Interviewer: What is the target?

Designer: A peptidyl-prolyl cis-trans isomerase from Undibacterium, possibly one domain of it. Our partner for it is a 93-residue minibinder.

Interviewer: The target sequence is: MRSRLLAALLSLLAISALPVQAQTSASTEASSIINNGLQKLDVKTGSGKELQSGNIAIVHYTGWIYDSFAPRERGTQFDSSVGRGVFSFPVGAGKVIKGWDQGVVGMKVGGKRTLIVPSEMAYGARGAGAMIPPHSTLIFDIELLDVR

The binder starts as: DEEVEELIEKAFAIHLSNFAKEYRNNKSAFREYRRDFQEYMERLIENGDGDDPSFPGSSGDNSPEAKKKRRKFYKKLQKRQEKLFELLEKLIQ

The predicted pose of the binder on its target:
Amino acid sequence: MRSRLLAALLSLLAISALPVQAQTSASTEASSIINNGLQKLDVKTGSGKELQSGNIAIVHYTGWIYDSFAPRERGTQFDSSVGRGVFSFPVGAGKVIKGWDQGVVGMKVGGKRTLIVPSEMAYGARGAGAMIPPHSTLIFDIELLDVR
Amino acid sequence: DEEVEELIEKAFAIHLSNFAKEYRNNKSAFREYRRDFQEYMERLIENGDGDDPSFPGSSGDNSPEAKKKRRKFYKKLQKRQEKLFELLEKLIQ
């Protein structure tokens, strides 16, 4: 049983910034790395083949407008492969937005990664269609199904 | 139809909120963004496209009637956004 000594230490060290740390960096335990504004959060580490630049990735994804006030920052959904079938693309080939080409590298088959993509690595000042205005930050959930 | 329009309105509202938060103290960046948004809206209005892959529930219907209906919605949305930009400009230093 945890003693009253443990409770006293917690109250004395109410600077246990763990609650504040958890609020400000709740995604850190998933080995997320902030790089050039691109944020990567591994929700699940896969056990299969590792995805590298030059491979063909087979994925399911869902994309939302990033919203810091929404549950899990997922605002309005603008696209999803779920219900349409898997999506395939060559990694590092400029066939998808930059945030994807860089952000999926190192995923392993069976893995799930969340990407928060700044507009400079997405659709930029031009935007894309009616759902993605200029300068939109995007958030994606990506599941790696296969590597070829 | 009405569900898709509501999704677009929500996306724009989220985007504007994010923008206001990021650029609240930079009038030059605000004006550049406003210009980019104006050009974007003009493209949406001009095209009236239903084949936008980022547009959930899009029928892909590009008949003249469907395009006209979408253009009318985009013009209404453009006017709303311009009014919001006018209000925001008063708050930006």
């Amino acid at each position: 049983m945890r003693s009253r000594l443990l409770a006293a230490l917690l109250s004395l060290l109410a600077i246990s910034a763990l609650p504040v740390q958890a609020q400000t960096s709740a995604s850190t335990e998933a080995s997320s790395i902030i790089n050039n504004g691109l944020q990567k959060l591994d929700v699940k580490t896969g056990s299969g083949k590792e995805l590298q630049s030059g491979n063909i990735a087979i994925v399911h994804y869902t994309g939302w407008i990033y919203d810091s006030f929404a549950p899990r920052e997922r605002g309005t959904q603008f696209d999803s492969s779920v219900g349409r079938g898997v999506f395939s693309f060559p990694v590092g080939a400029g066939k998808v937005i930059k945030g994807w080409d860089q952000g999926v590298v190192g995923m392993k088959v069976g893995g799930k990664r969340t990407l928060i993509v700044p507009s400079e690595m997405a659709y930029g000042a031009r935007g894309a269609g009616a759902m993605i205005p200029p300068h939109s930050t995007l958030i994606f959930d990506i599941e790696l199904l296969d590597v070829r | 139809d009405e569900e898709v329009e509501e999704l677009i309105e929500k996306a724009f509202a989220i985007h504007l909120s994010n923008f206001a938060k990021e650029y609240r103290n930079n009038k030059s960046a605000f004006r550049e963004y406003r210009r980019d948004f104006q050009e974007y809206m003009e493209r949406l209005i001009e095209n009236g496209d239903g084949d936008d892959p980022s547009f959930p529930g899009s029928s892909g219907d590009n008949s003249p009637e469907a395009k006209k209906k979408r253009r009318k919605f985009y013009k209404k949305l453009q006017k709303r956004q311009e009014k919001l930009f006018e209000l925001l400009e008063k708050l930006i230093q």

Where does it sit?

Designer: Mainly on target loops, around Ile65 to Ser68, Thr76, and Arg126 to Ser136. All structures and binding outcomes here are computed, not measured. Mutated residues are the binder's, and the residues they touch are the target's.

Interviewer: Round one is Leu7→Gly/Phe37→Arg/Tyr40→Phe. Leu7 rests on Thr76 and Met131. Both rings lie against Pro133 and Pro134, and Tyr40 hydrogen-bonds to the backbone of Gly129 and Ala130. What happens?

Designer: The modelled interaction gets far weaker, with no reliable pose. Losing a hydroxyl and putting charge against prolines could both hurt.

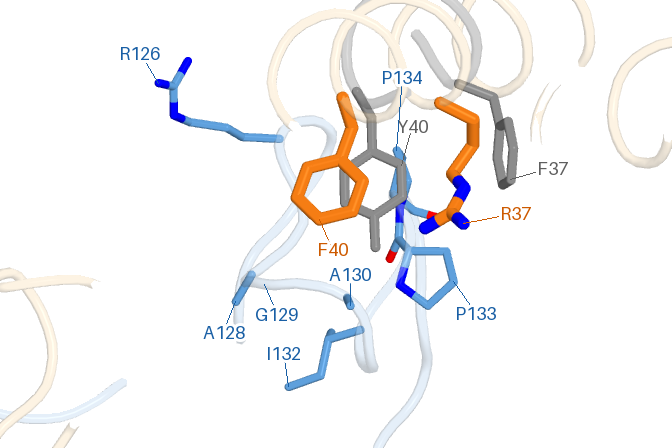
Tyr40→Phe and Phe37→Arg near Gly129, Pro133 and Pro134, with old side chains gray, new ones orange and target residues blue. Dashes in these pictures mark polar contacts in a single prediction; the text follows the consensus of the predictions, so the two can differ.

Interviewer: And Arg43→Ala/Ser54→Met? Arg43 lies against Arg126, bonding to its backbone despite their like charges. Ser54 grazes Ala128.

Designer: The predicted effect is negative. Met54 reaches Val96, Ile97 and Trp100, but Ala43 holds nothing, and that loss may outweigh the gain.

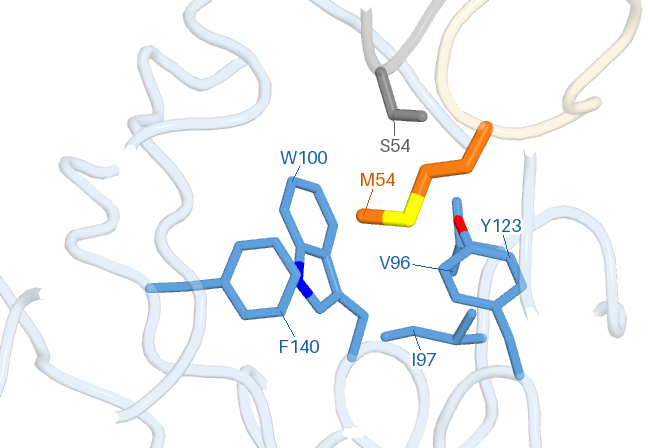
Ser54→Met with Val96, Ile97 and Trp100.

Interviewer: What about Ser17→Lys/Leu44→Thr? Ser17 brushes Phe69, and Leu44 covers Ala130.

Designer: It is a much poorer predicted binder, without a dependable pose. Threonine may be too short and polar to cover Ala130, though Lys17 could contribute.

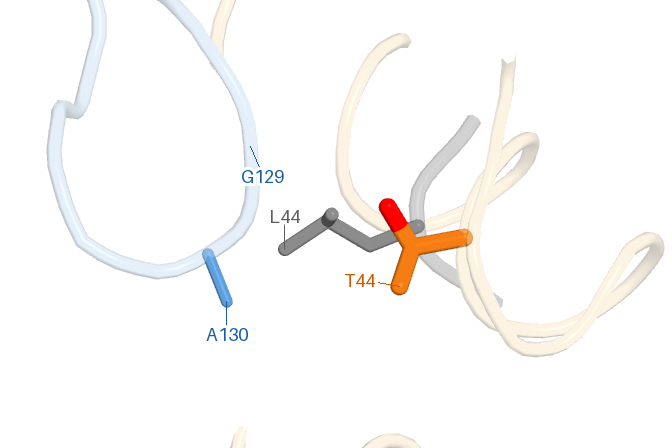
Leu44→Thr beside Gly129 and Ala130.

Interviewer: Next is His15→Met/Asp36→Phe/Asp52→Glu. His15 touches Pro133 and Ser136 and bonds to Pro134's backbone. Asp36 bonds to His135, and Asp52 to Gly129's backbone.

Designer: The modelled interaction weakens sharply, and the placement becomes uncertain. Three hydrogen-bonding residues change together, so none can be singled out.

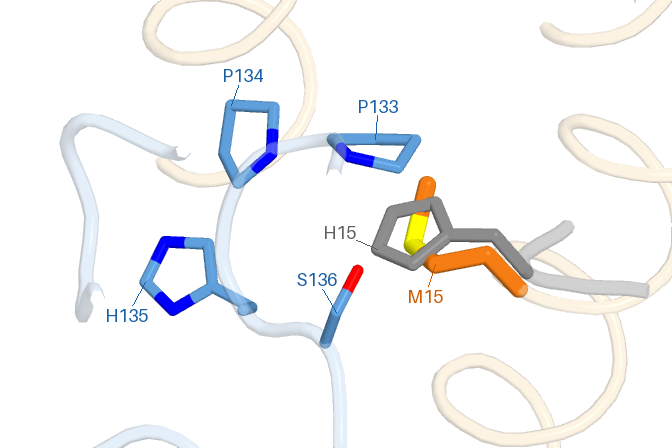
His15→Met beside Pro133 to Ser136.

Interviewer: How does Leu7→Gln/Ile14→Gln fare? Leu7 meets Thr76 and Met131, while Ile14 meets Ile65, Asp67 and Gly75.

Designer: Predicted binding is about unchanged. Gln7 keeps Met131, Gln14 keeps Asp67 and Gly75, and the binder's Phe55 gains Phe140. Both positions seem to tolerate a neutral polar group. The start remains the working design.

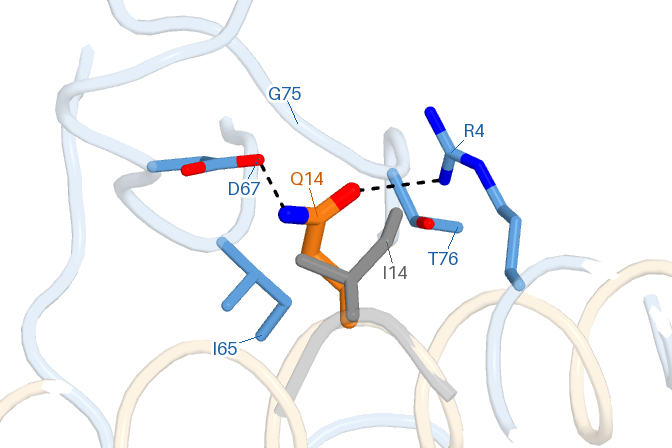
Ile14→Gln near Ile65, Asp67 and Gly75.

Interviewer: Take Ile8→Leu/Asp36→Glu/Phe55→Leu. Ile8 sits on Ala130 and Met131, Asp36 bonds to His135, and Phe55 touches Met131.

Designer: The predicted effect is strongly negative, and no trustworthy pose emerges. These swaps preserve charge and hydrophobic character, so shape and reach probably matter.

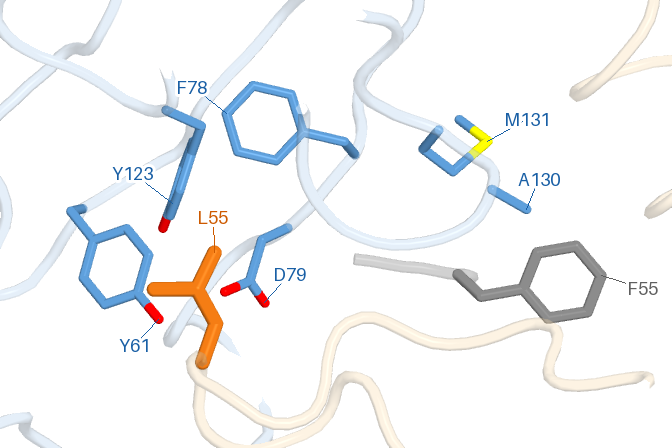
Phe55→Leu with Tyr61, Phe78 and Met131.

Interviewer: And Asp36→Tyr/Asp52→Ser, replacing the partners of His135 and Gly129?

Designer: This is a far poorer predicted binder, with no settled pose. Every variant replacing Asp36 has fared badly, suggesting its short carboxylate suits His135, but it never changes alone.

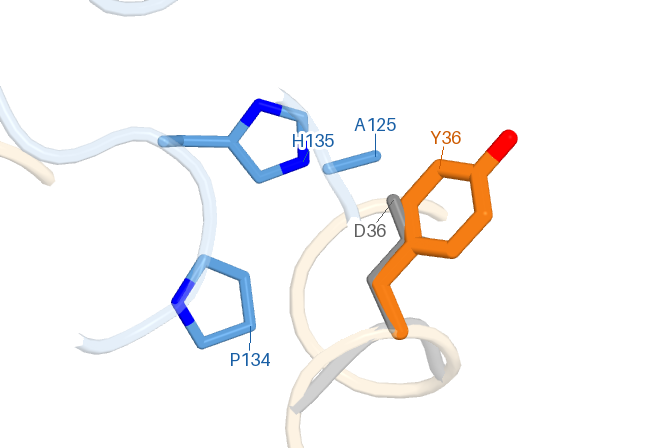
Asp36→Tyr near Pro134 and His135.

Interviewer: What of Leu7→Gly/Lys10→Met? Leu7 leans on Thr76 and Met131, and Lys10 skims Thr76.

Designer: The modelled interaction stays much the same. Gly7 hardly reaches either partner, while Met10 finds Arg4. Unless Met10 compensates, this points to positions 37 and 40 as round one's problem.

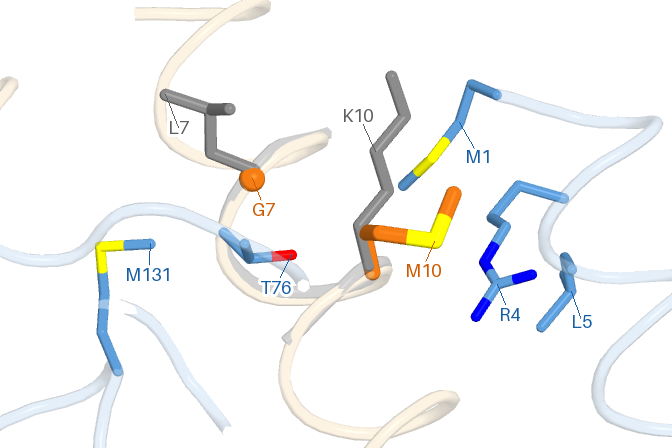
Lys10→Met and Leu7→Gly near Arg4, Thr76 and Met131.

Interviewer: Now Val4→Phe/Leu7→Lys. Val4 has no lasting contact, and Leu7 still has Thr76 and Met131.

Designer: The modelled interaction gets stronger, making this the working design. Phe4 reaches Met131. Lys7 keeps both contacts and bonds to Gln77's backbone, plausibly because its carbon chain packs like leucine while its tip donates a hydrogen bond. Either mutation could be responsible.

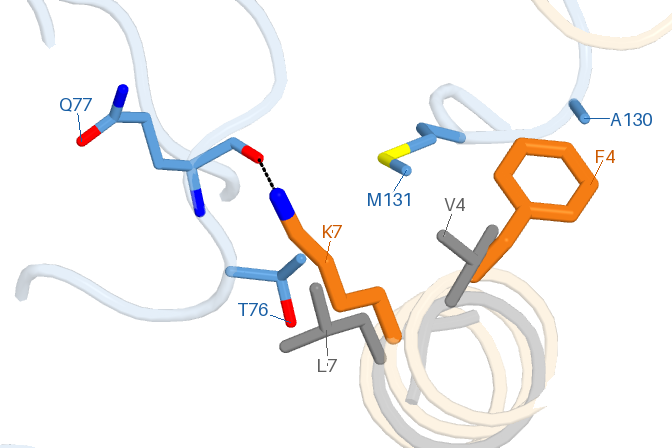
Leu7→Lys and Val4→Phe with Thr76, Gln77 and Met131.

Interviewer: Then Glu22→Tyr/Gly57→Lys? Glu22 has no regular partner, and Gly57 is just within reach of Tyr61, Asp79 and Arg84.

Designer: That gives a poorer predicted binder. Neither new residue holds the target, so contacts explain little. The binder's loop may need glycine's flexibility.

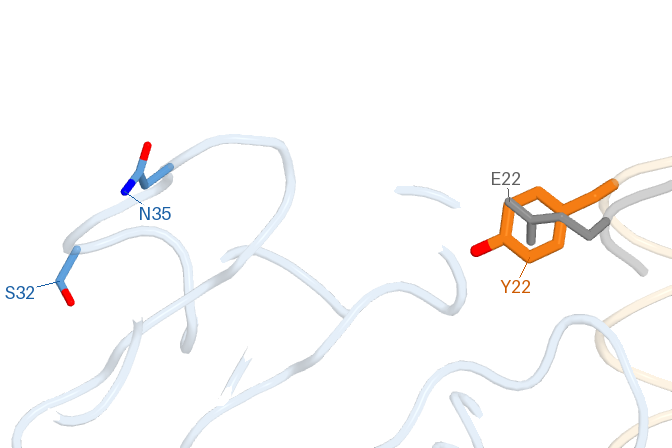
Glu22→Tyr near Ser32 and Asn35.

Interviewer: How about Ala11→Leu/Pro53→Glu? Ala11 touches Thr76, and Pro53 makes no sustained contact.

Designer: The predicted effect is positive, and both mutations join the working design. Leu11 spans Ile65, Thr76, Met131 and Pro133, although the binder's Phe4 and Ile14 lose contacts. Leucine probably fills hydrophobic space that alanine leaves empty. Glu53 stays unengaged but could influence its loop.

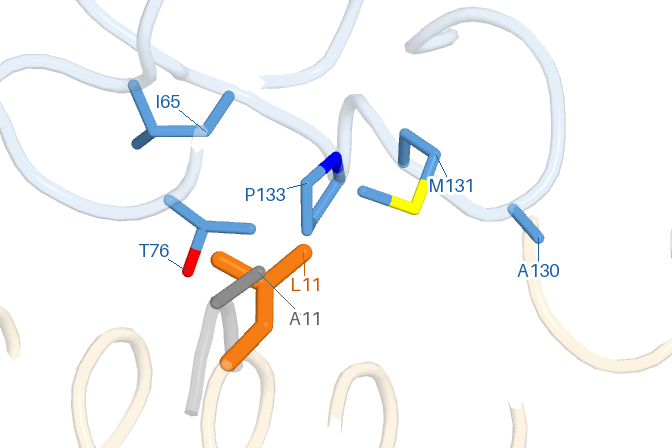
Ala11→Leu among Ile65, Thr76, Met131 and Pro133.

Interviewer: Consider Lys21→Arg/Tyr40→His. Lys21 now lies on Phe69. Tyr40 bonds to the Gly129 and Ala130 backbone and covers Gly129 and Ile132 to Pro134.

Designer: The modelled interaction becomes much weaker. Arg21 keeps Phe69 and bonds to Ser68. His40 bonds to the Arg126 and Gly129 backbone but packs only against Pro134, so the smaller ring is the likelier cause.

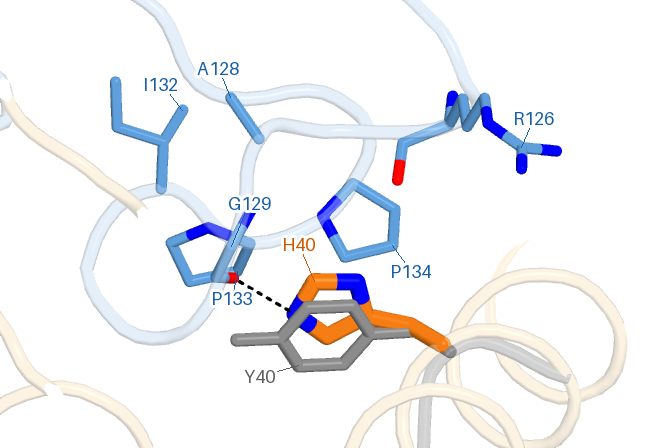
Tyr40→His with Arg126, Gly129 and Pro134.

Interviewer: What does Lys7→Leu/Glu53→Pro do? It restores two starting residues. Lys7 holds Thr76, Gln77 and Met131, while Glu53 has no steady partner.

Designer: It makes a much poorer predicted binder. The pose shifts, Leu7 loses hold, and the binder's Leu11 leaves Ile65 and Met131. Since the start has both restored residues, their effect seems to depend on the other mutations present.

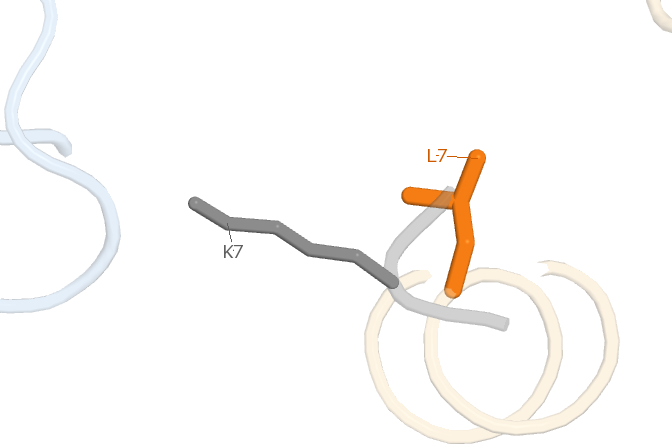
Lys7→Leu, with no target residue close enough to draw.

Interviewer: And Leu16→Met/Asn18→Gln/Phe19→Lys? Leu16 is unengaged, Asn18 bonds to Asp67 and touches Phe69, and Phe19 rests on His135.

Designer: The result is a better predicted binder and becomes the working design. Gln18 both bonds to and lies against Asp67. Lys19 keeps His135 and adds a bond to its backbone, while Met16 stays unengaged. Long hydrogen-bond donors may suit these loops, though no mutation is isolated.

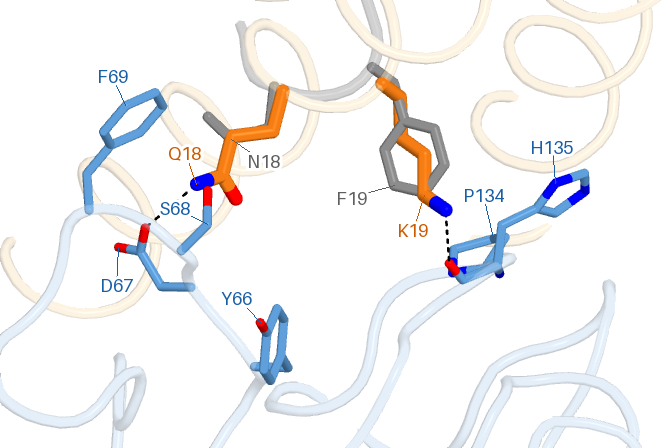
Asn18→Gln and Phe19→Lys near Asp67, Phe69 and His135.

Interviewer: Next comes Phe4→Arg/Leu44→Gln/Ser58→Thr. Phe4 and Leu44 both cover Ala130, and Ser58 grazes Arg84.

Designer: The predicted effect is heavily negative, leaving no credible pose. Ala130 probably prefers nonpolar neighbours, which also fits the variant with Thr44.

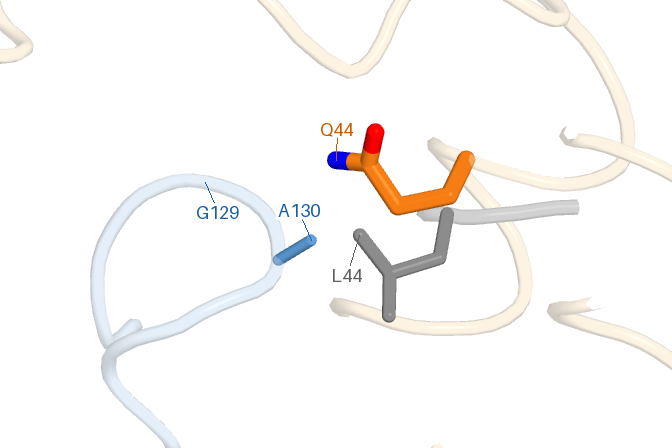
Leu44→Gln next to Gly129 and Ala130.

Interviewer: What about Ile14→Lys/Glu42→Lys? Ile14 now only brushes Asp67, and Glu42 has no lasting contact.

Designer: The modelled interaction gets far weaker, with no convincing pose. Those slight contacts don't explain it. Glutamine was tolerated at 14, so added positive charge at either position is one possibility.

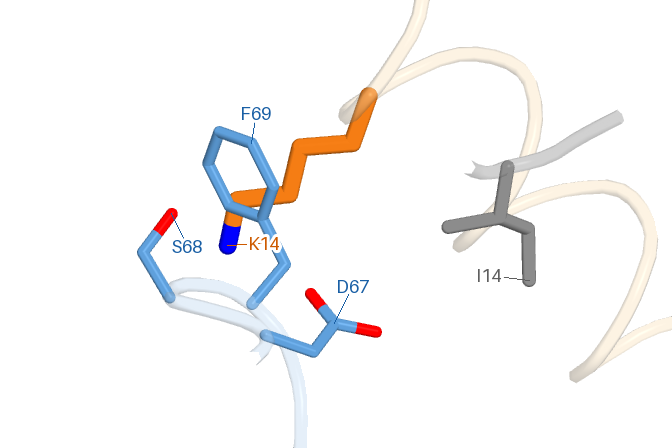
Ile14→Lys near Asp67, Ser68 and Phe69.

Interviewer: And Tyr23→Phe/Lys76→Glu? Tyr23 bonds to His135, while the binder's Lys76 has no regular target partner.

Designer: The predicted effect is strongly negative. Neither new residue holds the target, and the binder's His15 and Phe37 lose Ser136 and Pro133. The missing hydroxyl may loosen this patch, though the charge reversal could also matter.

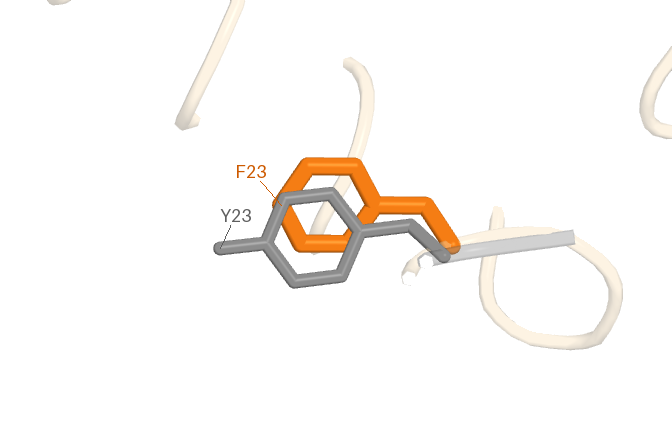
Tyr23→Phe, with no target residue near enough to show.

Interviewer: Which design is best overall?

Designer: The one from round fourteen, carrying Val4→Phe/Leu7→Lys/Ala11→Leu/Leu16→Met/Asn18→Gln/Phe19→Lys/Pro53→Glu. It is a far better predicted binder than the start, with a confidently modelled interface.

Its sequence is: DEEFEEKIEKLFAIHMSQKAKEYRNNKSAFREYRRDFQEYMERLIENGDGDDESFPGSSGDNSPEAKKKRRKFYKKLQKRQEKLFELLEKLIQ

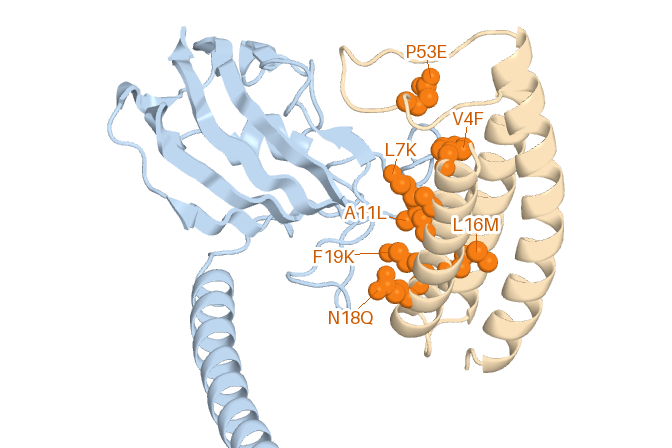
The final complex, with the target pale blue, the binder pale orange and side chains differing from the start as orange spheres.

Interviewer: So what does this target want from a binder?

Designer: The predictions favor nonpolar cover for its Ala130 to Pro134 loop, supplied by the binder's Phe4, Ile8, Leu11, Phe12, Phe37 and Leu44. Binder position 40 suits tyrosine, which both covers that loop and bonds to its backbone. The binder's Phe55 lies among the target's aromatics, including Phe78 and Trp100.

Around that core, they favor well-placed hydrogen bonds: the binder's Lys19, Tyr23 and Asp36 to His135, His15 to Ser136, Gln18 to Asp67, and Arg43 to Arg126's backbone. Lysine at 7 appears to suit Thr76 and Met131.

They disfavor polar replacements over Ala130, removing either tyrosine's hydroxyl, shrinking the ring at 40 and replacing Asp36. Because mutations always come in groups, each preference remains an inference.